The target is a VRR-NUC domain-containing protein from the Terrabacteria group.

Target sequence: MREKTIEQKLVQAVKAKSGIAPKFVSPGFSGVPDRLILLPDGKCGFVEVKVPGGKPRPLQESRIRLLRRLGFLVFVLDDEIQIPHILSEIGGDSGGV

Starting nanobody, numbered sequentially along the chain: QVQLQESGGGLVQAGGSLRLSCAKSGRTSSRYDMGWFRQAPGKEREFVAAISARGRSTNYADSVKGRFTILRDKGMNTAYLQMNSLEPEDTAVYYCAAIYIITSKGIEVDFWGQGTQVTVSS

This is the structural model for those sequences.
Amino acid sequence: MREKTIEQKLVQAVKAKSGIAPKFVSPGFSGVPDRLILLPDGKCGFVEVKVPGGKPRPLQESRIRLLRRLGFLVFVLDDEIQIPHILSEIGGDSGGV
Amino acid sequence: QVQLQESGGGLVQAGGSLRLSCAKSGRTSSRYDMGWFRQAPGKEREFVAAISARGRSTNYADSVKGRFTILRDKGMNTAYLQMNSLEPEDTAVYYCAAIYIITSKGIEVDFWGQGTQVTVSS
Repeated sequence: MREKTIEQKLVQAVKAKSGIAPKFVSPGFSGVPDRLILLPDGKCGFVEVKVPGGKPRPLQESRIRLLRRLGFLVFVLDDEIQIPHILSEIGGDSGGV
Repeated sequence: QVQLQESGGGLVQAGGSLRLSCAKSGRTSSRYDMGWFRQAPGKEREFVAAISARGRSTNYADSVKGRFTILRDKGMNTAYLQMNSLEPEDTAVYYCAAIYIITSKGIEVDFWGQGTQVTVSS
């Protein structure tokens, strides 16, 4: 339940910044992060949502490290307090609120 | 693989200042949050400060808030720790870290630097 609540809050916060947060589903390439965050001006990042204190599974870790190695922003979100910081890191100049 | 090299450590009197630097090399396109940890003799390594991959968010341990500032340069390959109002209790080996994840239960690090000694004399 808390993972879904945290994920719903992420989606709403992204919408409040005029973005979208589609589920990122890749059949045949499993372990990718749960959500792709798309903000205005071509800003993007990936978010893996977990229950509080939850960690990515080994395949998910491999995908997170791969995406970062390619130069993409990737976050693990297990507490809603992180959401403003994640969106600021992705979206930019104003630092959000 | 990312490699981290610290510099700027040394001996300083209480009340003084130091700036530590951490240069990231290797796969420089990799996007990591960067941090500083420290370990005093006989104690466990403890968190000091972290800065997000693009530098837009910072976190500090309570014991250093208001005295230490973490920064990173525009190229995002170098992180700095400005340490002001140093106290003898700040004496430790300071380690740069490329942070894998920050969760509610703690911080997991992918790569550590070799460490640089900071000694604060009274």

All structures and binding outcomes here are computational predictions, not measurements.

## Mutant 1

With I to F at position 101, in CDR3, the predicted interaction with the target suffered. The isoleucine had rested against the target's V76. The mutant gave no reliable pose, so its contacts could not explain the loss, and the starting nanobody remained the best design so far.

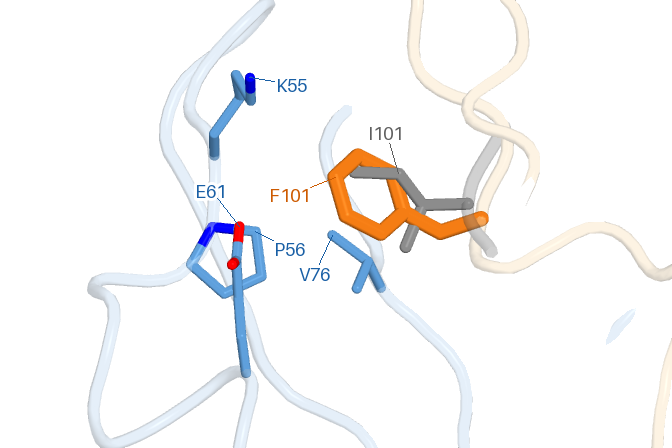
I to F at position 101 near target K55, P56, E61 and V76, with the old side chain gray, the new one orange and target residues blue. Only one of the repeated predictions is pictured each time, with dashes for its possible hydrogen bonds; the text follows the consensus of the predictions, so the two can differ.

## Mutant 2

As far as predicted binding went, R to Y at position 54, in CDR2, was neutral. Tyrosine gave up a hydrogen bond to the backbone of target I90 but still lay against L73 and E89, with its own backbone bonded to E89. Packing seemed to matter more here than positive charge. Arginine stayed.

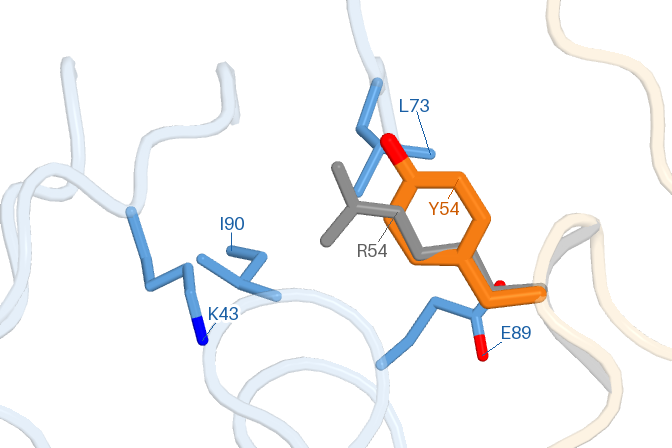
R to Y at position 54, with target L73, E89 and I90.

## Mutant 3

The mutant with R to H at position 27, in CDR1, and R to D at position 54 showed greatly reduced predicted binding and was dropped. R27 had lain against the target's like-charged R69, and no trustworthy pose emerged for the mutant. Aspartate might be repelled by target E89, as arginine and tyrosine would not be, but neither replacement was tested alone.

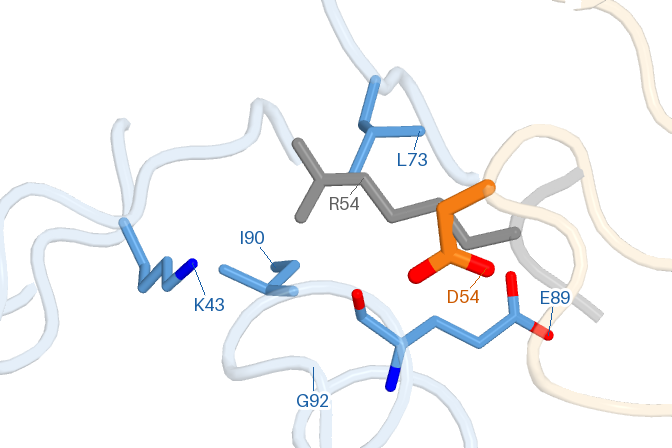
R to D at position 54, with target L73, E89 and I90.

## Mutant 4

Here S to N at position 30, in CDR1, kept predicted binding steady. Serine had only grazed target R68 and R69, whereas asparagine settled against R69. Nearby, binder S29 gained a backbone hydrogen bond to target G71 while binder R31 lost one to R68. It looked like an even trade and was not kept.

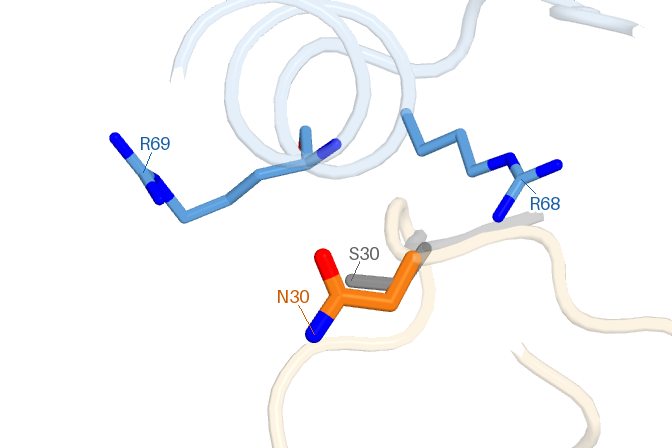
S to N at position 30, with target R68 and R69.

## Mutant 5

Combining R to H at position 31 with S to I at position 57 was neutral for computed binding. R31 had hydrogen-bonded to the backbone of target R68 and G71 and stretched across G71, F72 and L73; histidine touched only G71. In CDR2, isoleucine exchanged serine's hydrogen bond to target H85 for packing. Either these contacts were dispensable or the effects cancelled, and neither replacement went forward.

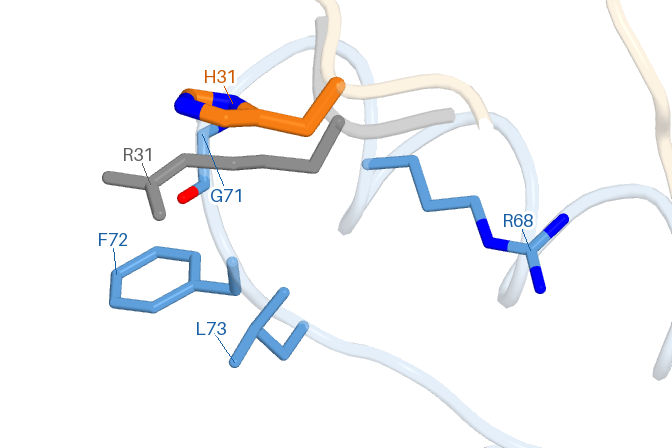
R to H at position 31, with target R68, G71, F72 and L73.

## Mutant 6

For Y to K at position 32, in CDR1, the prediction was no real difference. Tyrosine had no consistent contact, and lysine brought a positive charge near target R65 and R68. Any repulsion was apparently mild, perhaps because a flexible lysine can turn toward solvent. Tyrosine was retained.

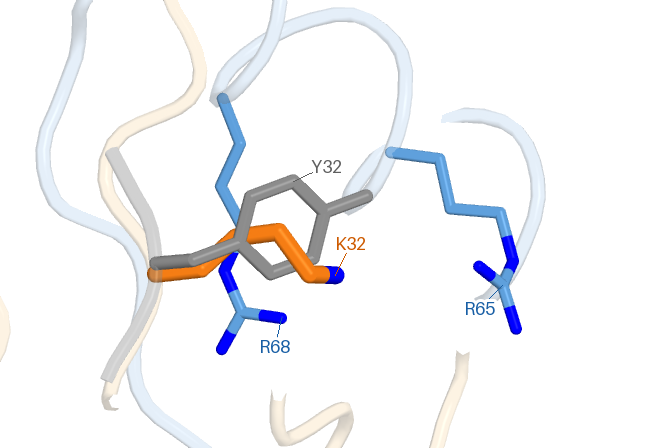
Y to K at position 32, with target R65 and R68.

## Mutant 7

The modelled interaction benefited from S to R at position 104, in CDR3. Serine had hydrogen-bonded to target D78 and the backbone of G53. Arginine lost those bonds but kept the main-chain bond to D78, packed against P52 and D79, and formed a salt bridge with D79. Reaching that acid probably outweighed approaching the target's positive R2. This became the best design so far.

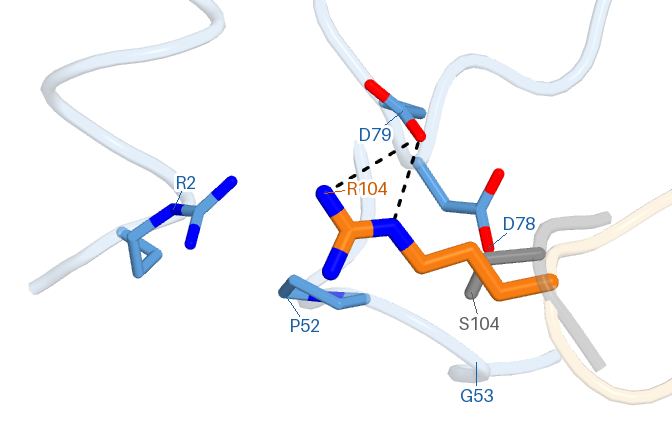
S to R at position 104, with target R2, P52, G53, D78 and D79.

## Mutant 8

For predicted binding, S to W at position 30 together with I to F at position 101 was highly detrimental. Tryptophan leaned on target R69, and phenylalanine added P56 to the isoleucine's contacts with K55 and V76. However, binder S29 and R54 lost hydrogen bonds to the backbone of target R69 and E89, respectively. The extra bulk may have unsettled neighboring contacts, and the pair was discarded.

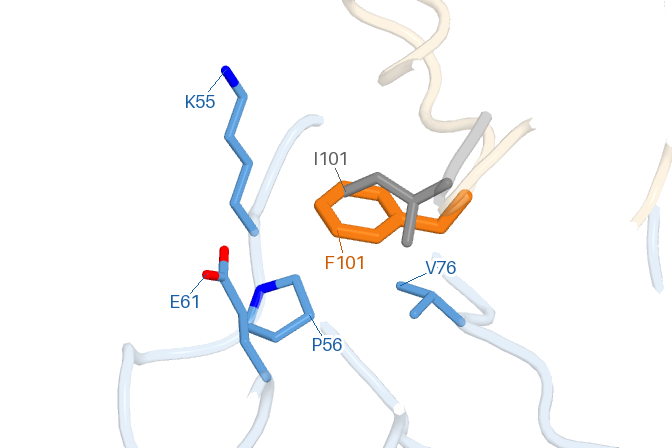
I to F at position 101, with target K55, P56, E61 and V76.

## Mutant 9

The mutant carrying only S to W at position 30 showed reduced predicted binding and was set aside. Tryptophan again lay against target R69, and binder S29 again lost its bond to that residue's backbone. Since asparagine had touched R69 without penalty, the size of the ring was the likelier problem.

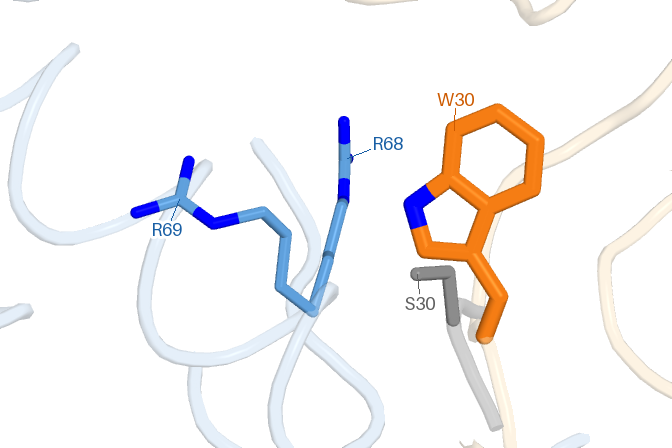
S to W at position 30, with target R68 and R69.

## Mutant 10

Here T to F at position 103, in CDR3, sharply lowered predicted binding. Threonine had sat against target D78, and the mutant could not be placed with confidence. A large, nonpolar ring may fit poorly beside that carboxylate, though without a pose this was conjecture. Threonine stayed.

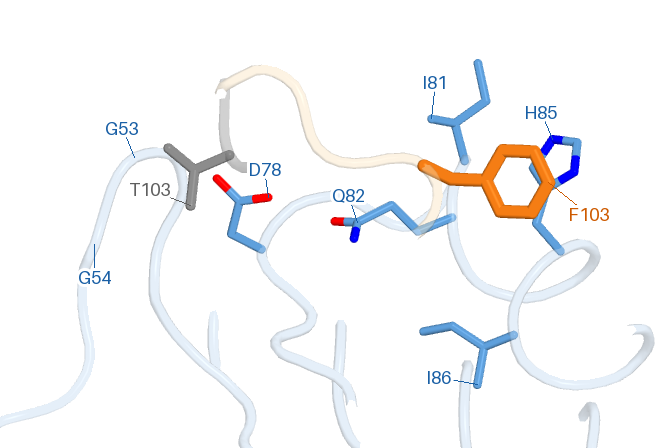
T to F at position 103, with the mutant laid onto the earlier design's pose, near target D78, Q82 and H85.

## Mutant 11

Changing G to Q at position 55 and S to M at position 57, both in CDR2, hurt computed binding. Glutamine, like glycine, only brushed target E89. Methionine packed against target H85, which serine hardly reached in the best design so far. These contacts did not explain the decline, and both replacements were dropped.

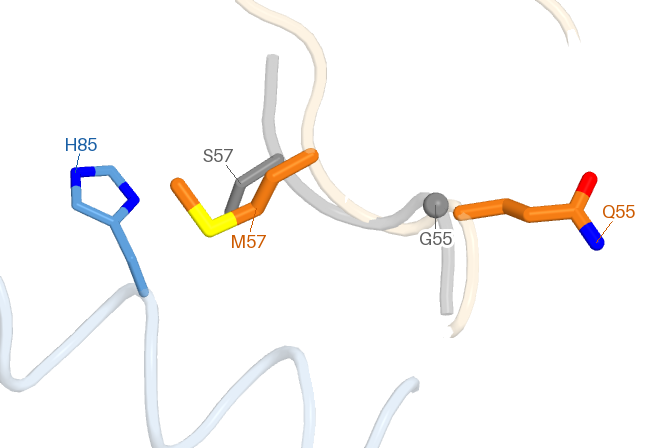
S to M at position 57 and G to Q at position 55, with target H85.

## Mutant 12

For S to W at position 30 with G to N at position 106, the predicted outcome was worse. Position 106, in CDR3, made no lasting contact with either residue. Tryptophan once more met target R69 while binder S29 lost its hydrogen bond, so asparagine offered no evident rescue. Neither was kept.

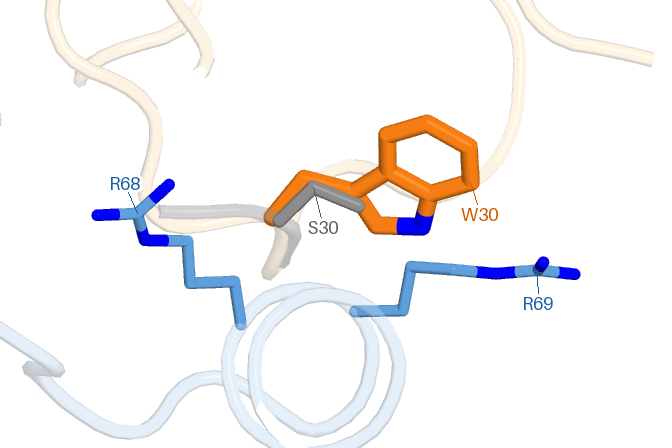
S to W at position 30, with target R68 and R69.

## Mutant 13

With I to F at position 101 alone, now alongside R104, the predicted interaction suffered badly. The ring added target P56 to K55 and V76, while binder R31 lost contact with target F72. That small exchange hardly explained so large a drop; the ring may have fitted poorly among its neighbors. The mutant was discarded.

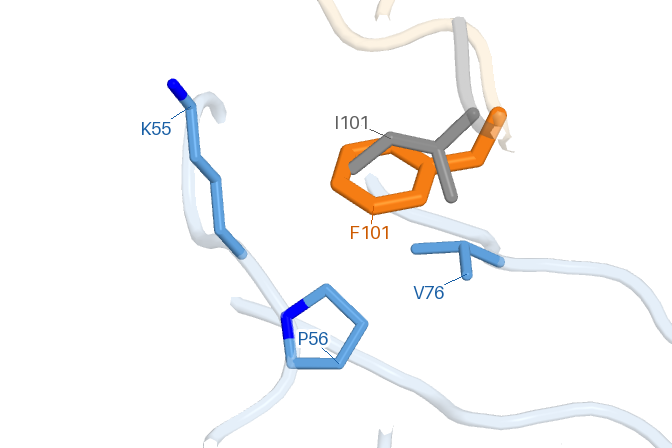
I to F at position 101, with target K55, P56 and V76.

## Mutant 14

In terms of predicted binding, Y to L at position 100 with I to F at position 101 was beneficial. Leucine preserved tyrosine's packing on the target helix at E61, I64 and R65, and its backbone bond to R68. Phenylalanine now reached E61 as well as K55, P56 and V76. CDR1 also rearranged, gaining contacts with target R68 and R69 but losing the hydrogen bond from binder S29.

The smaller leucine may have made room for a ring that had been costly beside tyrosine, though leucine was never tested alone. The pair joined R104 in the best design so far.

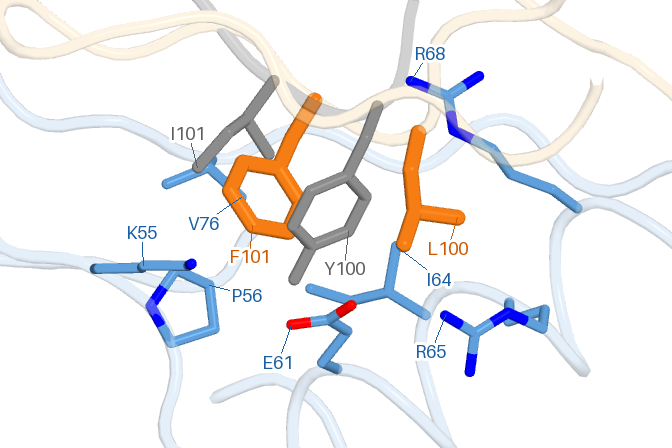
Y to L at position 100 and I to F at position 101, with target K55, P56, E61, I64, R65, R68 and V76.

## Mutant 15

The mutant with A to G at position 53, in CDR2, showed weaker predicted binding. The backbone bond to target E89 survived, but binder R56 stopped packing on E89 and binder D33 lost a salt bridge with target R68. Removing the methyl group may have loosened the loop, and alanine was retained.

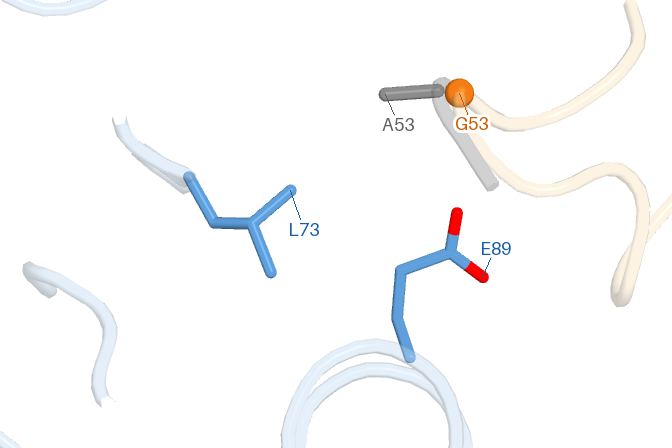
A to G at position 53, with target L73 and E89.

## Mutant 16

Here A to N at position 53 lowered predicted binding. Asparagine kept the bond to target E89 and reached L73, but binder R54 lost its own hold on L73, and the bridge from binder D33 to target R68 broke again. With smaller and larger residues both faring worse, alanine seemed the right size, and it stayed.

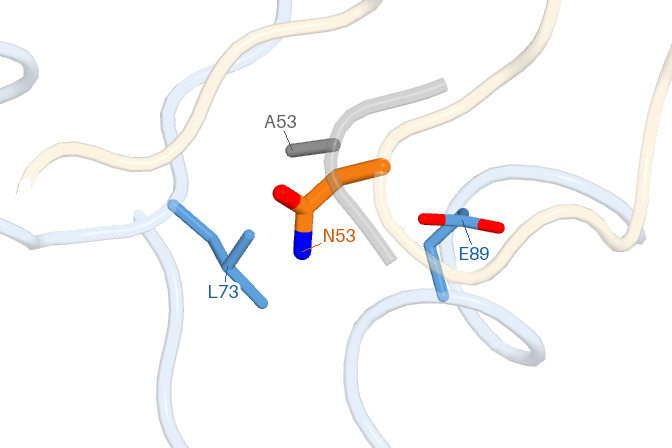
A to N at position 53, with target L73 and E89.

## Mutant 17

Replacing S with Y at position 52 and G with A at position 55 severely hurt modelled binding. Serine had hydrogen-bonded to target E89, whereas tyrosine found no stable partner, and alanine merely skimmed H85. The whole binder shifted, and CDR1 lost contacts with target R68 and R69. Crowding in CDR2 was plausible, but the two effects could not be separated. Both were dropped.

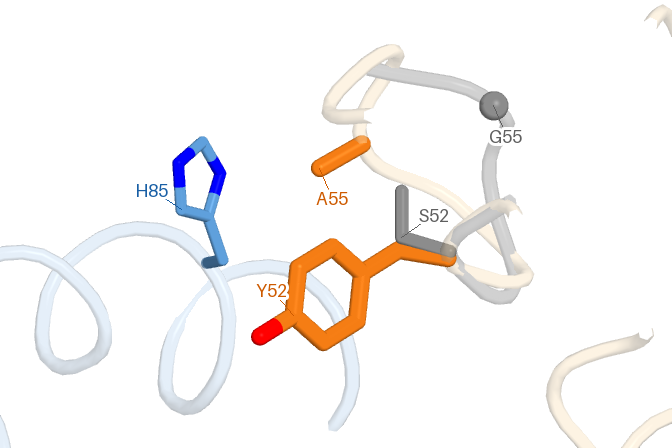
G to A at position 55 and S to Y at position 52, with the old binder laid onto the new pose, near target H85.

## Mutant 18

For D to E at position 33, in CDR1, with R to H at position 56, in CDR2, the predicted outcome was better. Glutamate lost aspartate's salt bridge with target R68. Histidine gave up arginine's contact with G92 and salt bridge with D93, but packed and hydrogen-bonded at S88 while still holding E89. Binder S29 and R31 also took up new contacts with target R68 as other CDR1 contacts fell away.

A closer fit may have outweighed the lost bridges, though neither replacement could be credited alone. Both entered the best design so far.

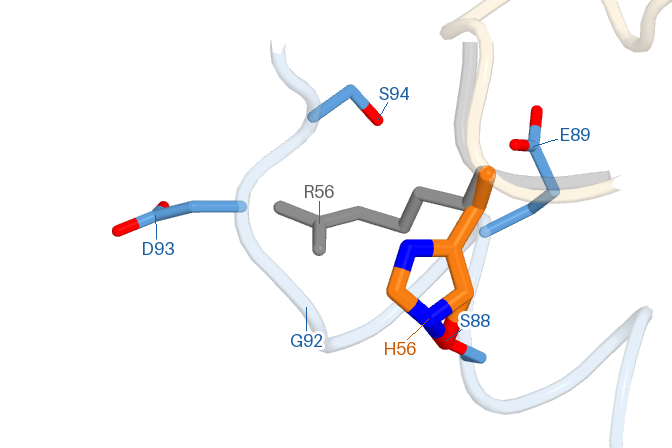
R to H at position 56, with target S88, E89, G92 and D93.

## Mutant 19

The computed interaction suffered greatly with D to Y at position 110, in CDR3. Tyrosine still lay against target R65 but could not reproduce aspartate's salt bridge, and binder S29 lost its hydrogen bond to R68. The negative charge was probably what this position supplied, so aspartate stayed.

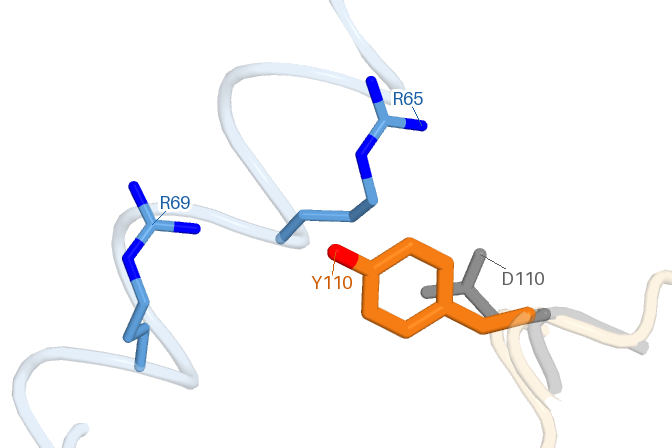
D to Y at position 110, with target R65 and R69.

## What the predictions favor

The best design overall was mutant 18, which had a confidently modelled interface and was predicted to bind far better than the start. It carried D to E at position 33, R to H at 56, Y to L at 100, I to F at 101 and S to R at 104.

Final sequence: QVQLQESGGGLVQAGGSLRLSCAKSGRTSSRYEMGWFRQAPGKEREFVAAISARGHSTNYADSVKGRFTILRDKGMNTAYLQMNSLEPEDTAVYYCAAILFITRKGIEVDFWGQGTQVTVSS

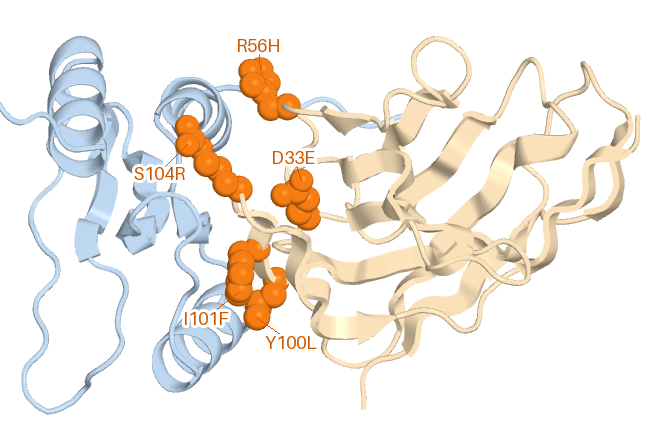
The final complex, with the target pale blue, the binder pale orange and side chains that differ from the start as orange spheres.

In CDR3, the predictions favored complementary charges: binder R104 opposite target D79, and binder D110 opposite target R65. They favored leucine at 100 against the target's E61 and R65 together with phenylalanine at 101 against K55, P56, E61 and V76. That ring was unfavorable beside tyrosine at 100.

CDR2 held target E89 largely through backbone hydrogen bonds. The favored loop had serine at 52, alanine at 53, a long or aromatic side chain at 54, and histidine at 56, which came paired with glutamate at 33. CDR1 lay along target R68 to L73 and tolerated several polar replacements.

The predictions argued against large rings at binder positions 30, 103 and 110, and against glycine or asparagine at 53. More tentatively, since these appeared only in double mutants, they disfavored tyrosine at 52, aspartate at 54 and replacing glycine at 55.